Engineer: The target is bacterial peptide deformylase. The site mixes acidic side chains, nonpolar patches and exposed backbone, so a binder must balance charge, shape and hydrogen bonding.

Target sequence: MKYAVTTFGNPVLRKKAVEIKAVTQDIKDLAASMLETMYAEQGLGLAAEQVGRTEAICVVDVPPDCQGAEFVELNAPVKMPLVLLNPVVSDPEGSLRRKEGCLSFPDLYAEVTRPRSCTVAYMGLDGRHYEARVHGMLARAVQHEVDHLNGVLLVDKMSPTQKALSAGKLRRIKKETLEDSNQARA

Starting minibinder: MPLNRLPTDAEVHEIARTYSKEELKAVVAYLSYLIERVTDPEDRLALLRARHRIQRAITKRVRF

Predicted starting complex, target first:
Amino acid sequence: MKYAVTTFGNPVLRKKAVEIKAVTQDIKDLAASMLETMYAEQGLGLAAEQVGRTEAICVVDVPPDCQGAEFVELNAPVKMPLVLLNPVVSDPEGSLRRKEGCLSFPDLYAEVTRPRSCTVAYMGLDGRHYEARVHGMLARAVQHEVDHLNGVLLVDKMSPTQKALSAGKLRRIKKETLEDSNQARA
Amino acid sequence: MPLNRLPTDAEVHEIARTYSKEELKAVVAYLSYLIERVTDPEDRLALLRARHRIQRAITKRVRF
């Protein structure tokens, strides 16, 4: 089942995600639907709030060709796709500044500085706990999705100059989000 | 790719590396056709992953 992606201005995107206590069939179905939605929207990641859910789950699929040549071997133990329940990021190392887009901010890209590498601790769909060390584009995707689960959005990572230059787009996205909500009510 | 066998991750990777942009678009169209017809959830997800790999070779802009 494919979801509609929530866009900036939807209050759900600002909520802190709720811890998943048990891997129920509903959670497994949500994970499968989130993967389908991410692929249909051509994203490298997706958080539950982007499909209107508030469980602490995100999905990531960054193929080796997208990881950066210097990071492919370092990331090799981490198999795609990732389904991350209750993810926690720690042990940041290094720094990279790269352009990021977000499915919740159509046609908007911004320069974002993030740690080059980090560790993500999470629960899998089997209910077991895992840790993975991730690098480059993969680390960026994981950190971006975990930000979503904490109500932290791309706009929060933009400099004042970037926000000023994007103000028209940001207002348009919010306006369209409100219009879509009014159409659903009508 | 044959209708009776899903492509392996290695085969998809090699296609993504070696095919022209036009050939890759044709592969995307074919995978989309299969996705619409497959009933097994595991097969559907595998096809979606394969298409994802190919689309990333065509599209340089990335979103999360």

Analyst: Every structure and outcome here is computed, not measured. Mutated residues are the binder's, and their contact partners are the target's. Each trial builds on the reference, the best design so far.

Engineer: Arg63, in the binder's tail, hydrogen-bonds to the Glu41 and Leu44 backbones and touches Gly101, Leu103 and Tyr109. Does p.Arg63Met lose affinity?

Analyst: No, predicted affinity holds, and the reference stays. Methionine drops the Glu41 bond, keeps the rest and adds Cys102, suggesting that the charge is dispensable.

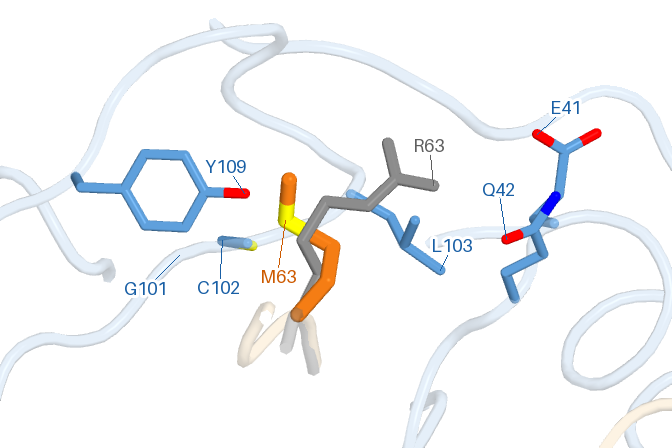
Position 63's p.Arg63Met near target Glu41 and Tyr109, with the old side chain gray, the new orange and the target blue. These views use one predicted model apiece and draw its polar contacts as dashes; only those that persist from model to model count as bonds in the text.

Engineer: Arg49, on helix 3, touches Tyr39. Terminal Phe64 nestles among Leu44, Glu100, Met137, Arg140, Ala141 and His144, bonding backbone-to-backbone with Gly101 and Leu103. Does p.Arg49Val+p.Arg63Met+p.Phe64Asp favour binding?

Analyst: It is predicted to disfavour it strongly, leaving no reliable pose. Burying aspartate in that pocket is plausibly costly.

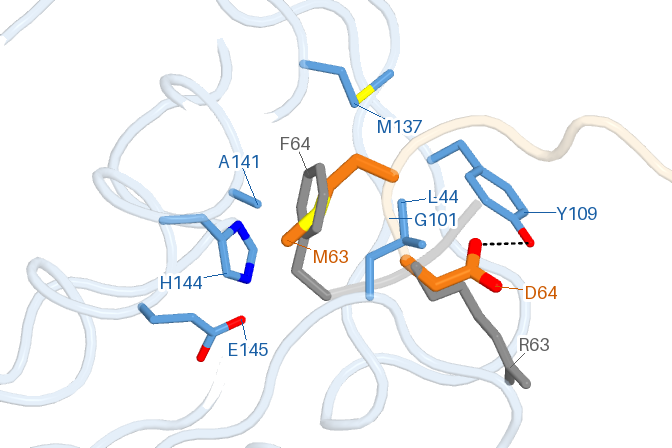
Mutations p.Phe64Asp and p.Arg63Met near target Tyr109 and His144.

Engineer: His52, on helix 3, touches Tyr39, Asp61 and Pro63, bonding to Asp61's backbone. How does p.His52Ser affect recognition?

Analyst: Predicted recognition improves greatly, making this the reference. Serine keeps only Tyr39, while Arg49 takes over Arg53's salt bridge to Asp61. A smaller side chain may let the helix settle better.

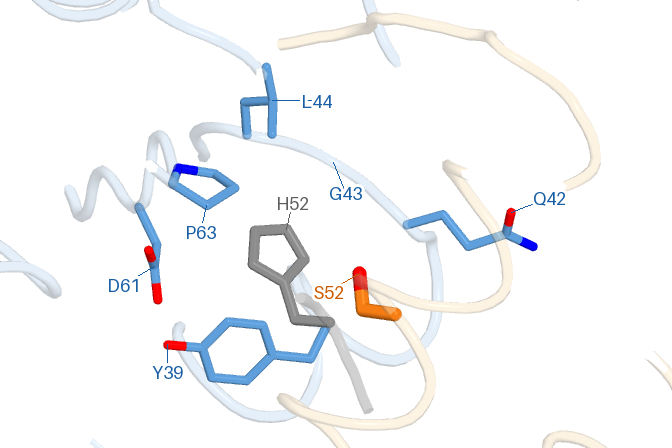
Mutation p.His52Ser near target Tyr39 and Asp61.

Engineer: Arg53 touches Pro63, Val62 touches Leu44 and Met137, and Phe64 fills its pocket. Is p.Arg53Asn+p.Val62Ile+p.Phe64Gln an improvement?

Analyst: No, a large predicted step backward, without a dependable pose. Polar glutamine probably replaces the ring's packing poorly.

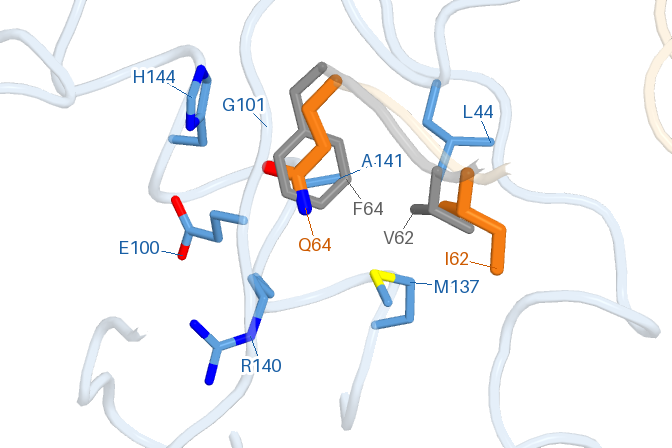
Mutations p.Phe64Gln and p.Val62Ile near target Leu44 and Met137.

Engineer: Arg44 pairs with Glu36, Arg49 with Asp61, and Phe64 is pocketed. True or false: p.Arg44Pro+p.Arg49His+p.Phe64Tyr changes binding little.

Analyst: False; modelled binding deteriorates sharply, with no trustworthy pose. Proline may distort helix 3, both salt bridges are jeopardised, and tyrosine's hydroxyl may not fit.

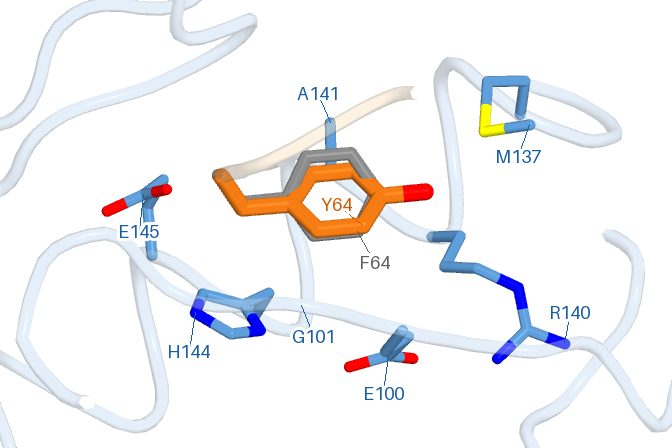
Mutation p.Phe64Tyr near target His144 and Glu145.

Engineer: Starting from those salt bridges and Arg63's packing against Leu103 and Tyr109, does p.Arg44Asn+p.Arg49Phe+p.Arg63Tyr cost affinity?

Analyst: Yes, predicted affinity falls steeply. Tyr63 keeps that packing, but Asn44 disengages and Phe49 merely touches Tyr39 and Asp61. Losing both charge pairs probably hurts.

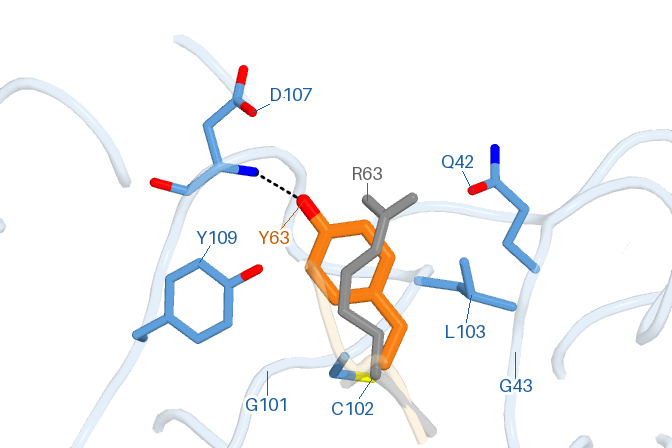
Mutation p.Arg63Tyr near target Leu103 and Tyr109.

Engineer: Ser52 touches Tyr39, Gln55 touches Gln42, and Val62 meets Leu44 and Met137. Comment on p.Ser52Asn+p.Gln55Glu+p.Val62Ala.

Analyst: It strongly disfavours predicted binding, although Asn52, Glu55 and Ala62 gain hydrogen bonds to Gly43, Gln42 and Gly101, respectively. Alanine loses Leu44, and glutamate may be unwelcome on this acidic surface.

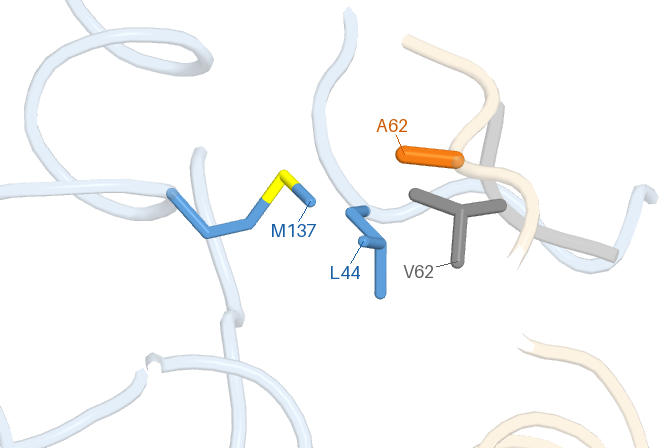
Mutation p.Val62Ala near target Leu44 and Met137.

Engineer: Val62 lies against Leu44 and Met137. What does p.Val62Ile alone do to recognition?

Analyst: Predicted recognition is essentially the same, so the reference stands. Isoleucine keeps both partners, and its extra carbon apparently adds little.

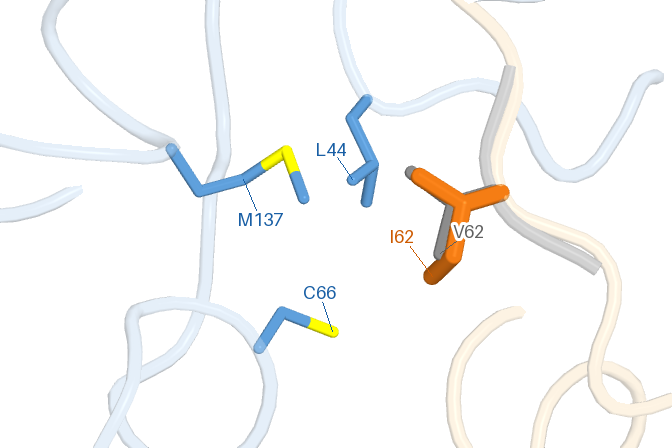
Mutation p.Val62Ile near target Leu44 and Met137.

Engineer: Arg53 rests on Pro63. Does p.Arg53His beat the reference?

Analyst: No, they are predicted to be roughly equal, and it isn't kept. Histidine retains Pro63 and hydrogen-bonds to Asp61, but Val62 loses Leu44, perhaps offsetting that.

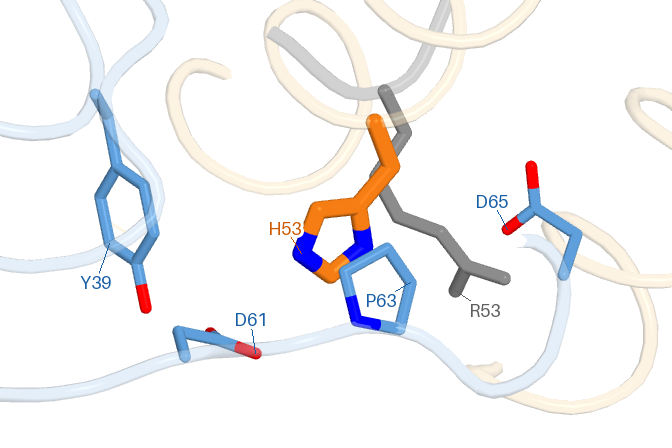
Mutation p.Arg53His near target Asp61 and Pro63.

Engineer: Leu45 touches Leu35, Glu36 and Tyr39, Arg49 bridges to Asp61, and Phe64 occupies the pocket. True or false: p.Leu45Ala+p.Arg49Phe+p.Phe64Ile matters little.

Analyst: False; predicted binding is far worse, with no credible pose. Helix and tail probably lose their grip together.

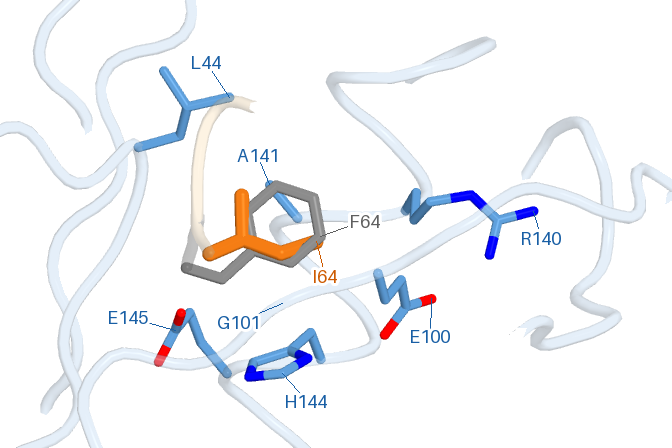
Mutation p.Phe64Ile near target Leu44 and His144.

Engineer: Leu45 and Phe64 have those same partners, and Gln55 touches Gln42. Do we lose affinity with p.Leu45Phe+p.Gln55Leu+p.Phe64Trp?

Analyst: Yes, predicted affinity drops heavily. Trp64 stays pocketed and hydrogen-bonds to His144, and Leu55 keeps Gln42, but Phe45 retains only Leu35. The larger rings may fit poorly.

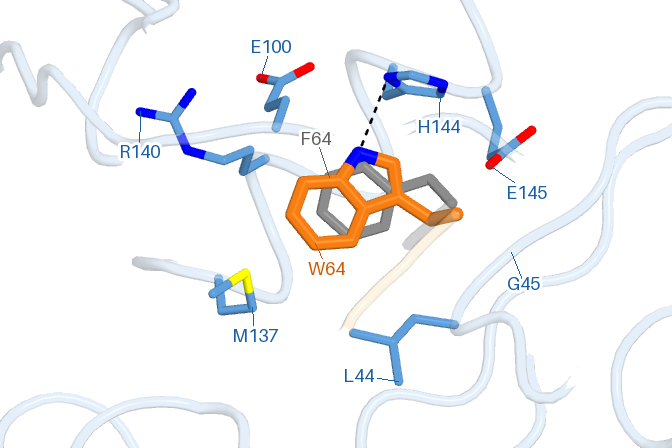
Mutation p.Phe64Trp near target Gly45 and His144.

Engineer: Leu45 and Arg49 both touch Tyr39, while Phe64 holds the pocket. Does p.Leu45Phe+p.Arg49Gln+p.Phe64Thr favour binding?

Analyst: It greatly disfavours modelled binding, and no convincing pose emerges. Glutamine cannot form a salt bridge, and threonine probably underfills the pocket.

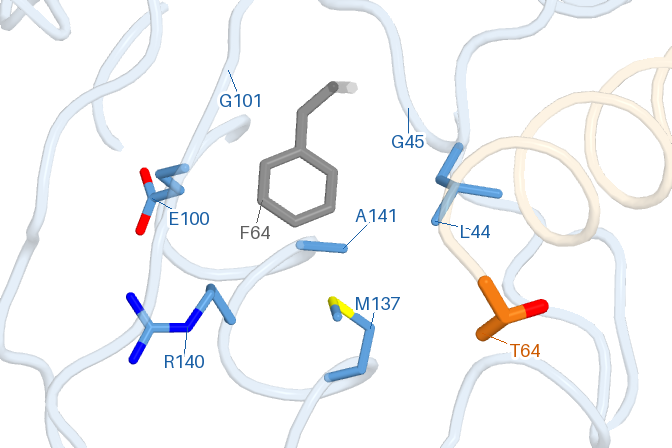
Mutation p.Phe64Thr, overlaid on the earlier design's pose, near target Met137 and Ala141.

Engineer: Arg53 contacts Pro63, Gln55 contacts Gln42, and Phe64 lies beside Arg140. How does p.Arg53Trp+p.Gln55Asn+p.Phe64Arg affect recognition?

Analyst: Predicted recognition suffers badly, again without a reliable pose. Burying a charge near target Arg140 could contribute.

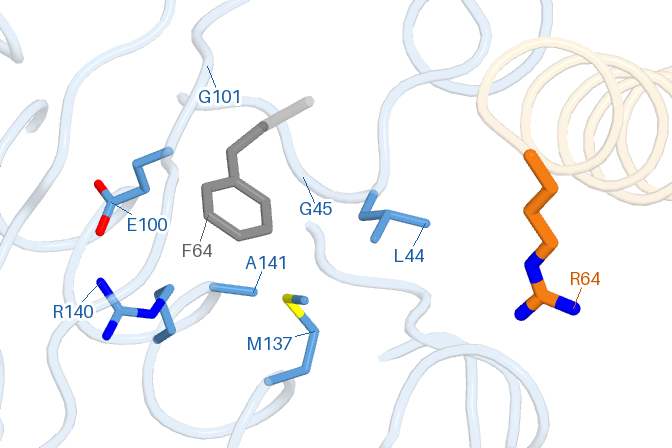
Mutation p.Phe64Arg, overlaid on the earlier design's pose, near target Glu100 and Arg140.

Engineer: His13, on helix 1, grazes Asp65. Leu34, on helix 2, has no lasting contact, and Val62 touches Leu44 and Met137. Is p.His13Gln+p.Leu34Arg+p.Val62Ile an improvement?

Analyst: Yes, a predicted improvement, and all three carry forward. Gln13 brushes Pro64 and Asp65, Arg34 stays unengaged, and Ile62 keeps valine's partners. These contacts don't explain the gain.

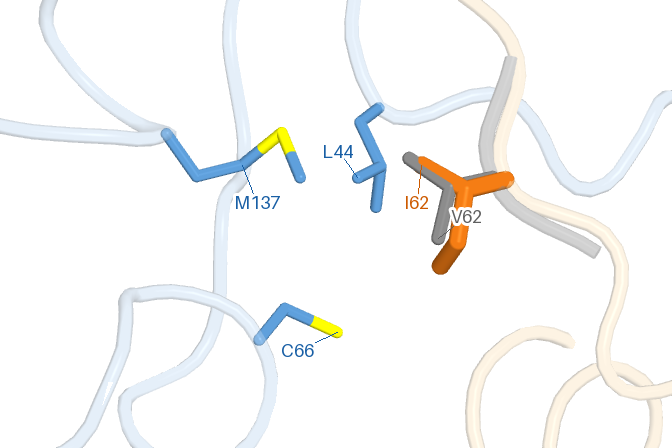
Mutation p.Val62Ile near target Leu44, Cys66 and Met137.

Engineer: Tyr30, on helix 2, has no stable partner, Arg53 touches Pro63, and Arg56 touches Gln42 and Leu44. True or false: p.Tyr30Gln+p.Arg53His+p.Arg56Ile changes little.

Analyst: False; predicted binding improves, giving a new reference. Gln30 remains unengaged, His53 hydrogen-bonds to Asp61, and Ile56 keeps arginine's partners. Isoleucine may suit nonpolar Leu44 better, though its contribution isn't isolated.

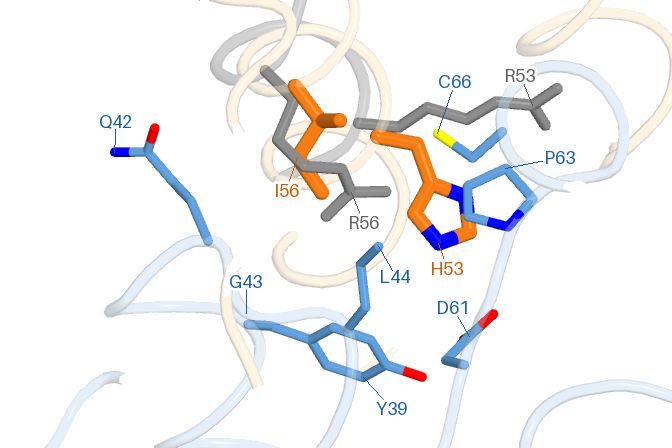
Mutations p.Arg56Ile and p.Arg53His near target Leu44 and Asp61.

Engineer: Arg49 now engages Tyr39, Asp61 and Met80's backbone. Gln55 touches Gln42, and Ile62 meets Leu44, Met137 and Gly101's backbone. Does p.Arg49His+p.Gln55Arg+p.Ile62Tyr lose affinity?

Analyst: Yes, predicted affinity falls. Arg55 keeps Gln42 and Tyr62 adds Cys66, but His49 loses Met80 and offers Asp61 only a hydrogen bond, probably a weaker link.

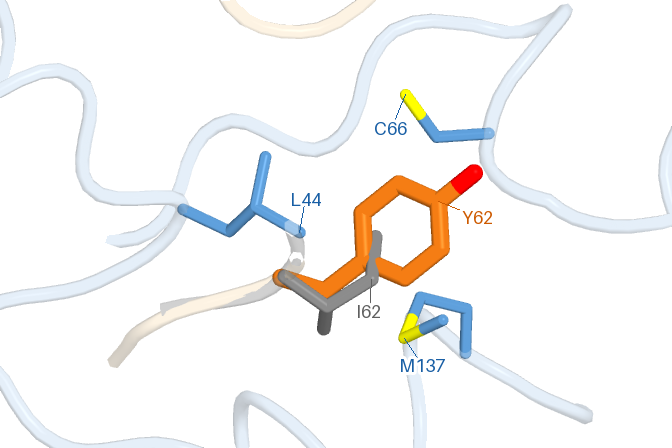
Mutation p.Ile62Tyr near target Leu44, Cys66 and Met137.

Engineer: Gln13 touches Pro64, Gln30 has no steady partner, and Ile62 packs as before. Does p.Gln13Arg+p.Gln30Tyr+p.Ile62Val favour or disfavour binding?

Analyst: Neither, by prediction, so the reference remains. Tyr30 stays unengaged and Val62 keeps isoleucine's contacts. Arg13 gains a salt bridge to Asp65, perhaps too peripheral to matter.

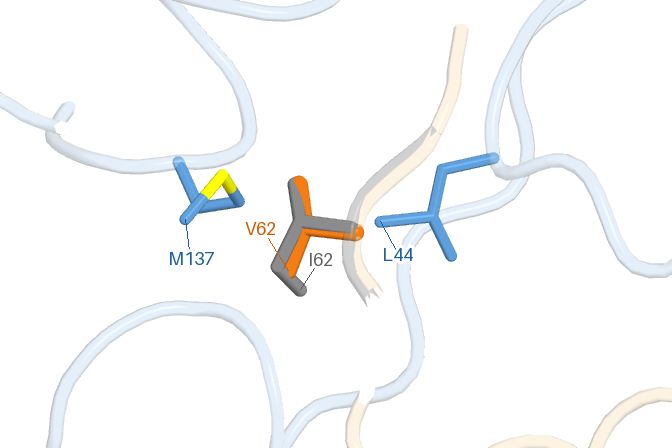
Mutation p.Ile62Val near target Leu44 and Met137.

Engineer: Ser52 bonds to Tyr39's backbone, Ile62 to Gly101's, and Arg63 to those of Glu41 and Leu44. What does p.Ser52Tyr+p.Ile62Leu+p.Arg63Lys do to recognition?

Analyst: Predicted recognition suffers. Tyr52 reaches further, bonding to the Gly43 and Asp61 backbones, but Leu62 loses Met137 and Gly101, and Lys63 loses Glu41. Bulk at 52 may unseat the helix.

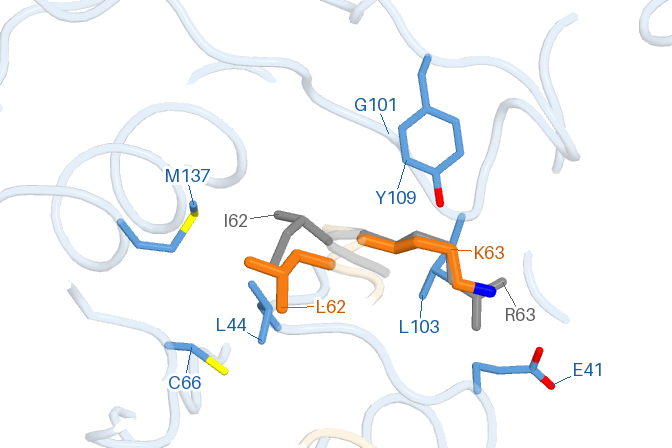
Mutations p.Arg63Lys and p.Ile62Leu near target Glu41 and Met137.

Engineer: Which design is best overall, and what does this target want?

Analyst: The best carries p.His13Gln+p.Tyr30Gln+p.Leu34Arg+p.His52Ser+p.Arg53His+p.Arg56Ile+p.Val62Ile and is predicted to bind far better than the start.

Final sequence: MPLNRLPTDAEVQEIARTYSKEELKAVVAQLSYRIERVTDPEDRLALLRARSHIQIAITKRIRF

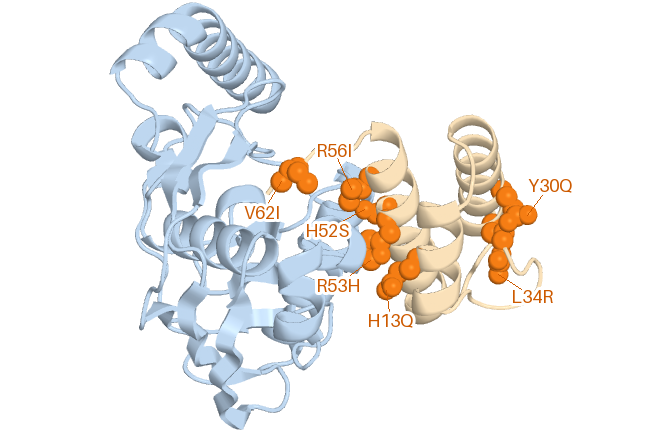
The final complex, with the target pale blue, the binder pale orange and changed side chains as orange spheres.

Analyst: The predictions favour two anchors. On binder helix 3, keep Leu45 and Leu48 against target Tyr39, and Arg44 and Arg49 paired with target Glu36 and Asp61. Small serine at 52 gives the only gain traced to a single mutation. His53 and Ile56 are compatible with this face.

In the binder's tail, they favour valine or isoleucine at 62, arginine or methionine at 63, and phenylalanine at 64, with the main chain bonded to target Leu44, Gly101 and Leu103. Avoid enlarging Ser52 or replacing Arg49 or Phe64, though the losing variants all carried other mutations too. Extra hydrogen bonds alone do not ensure better predicted binding.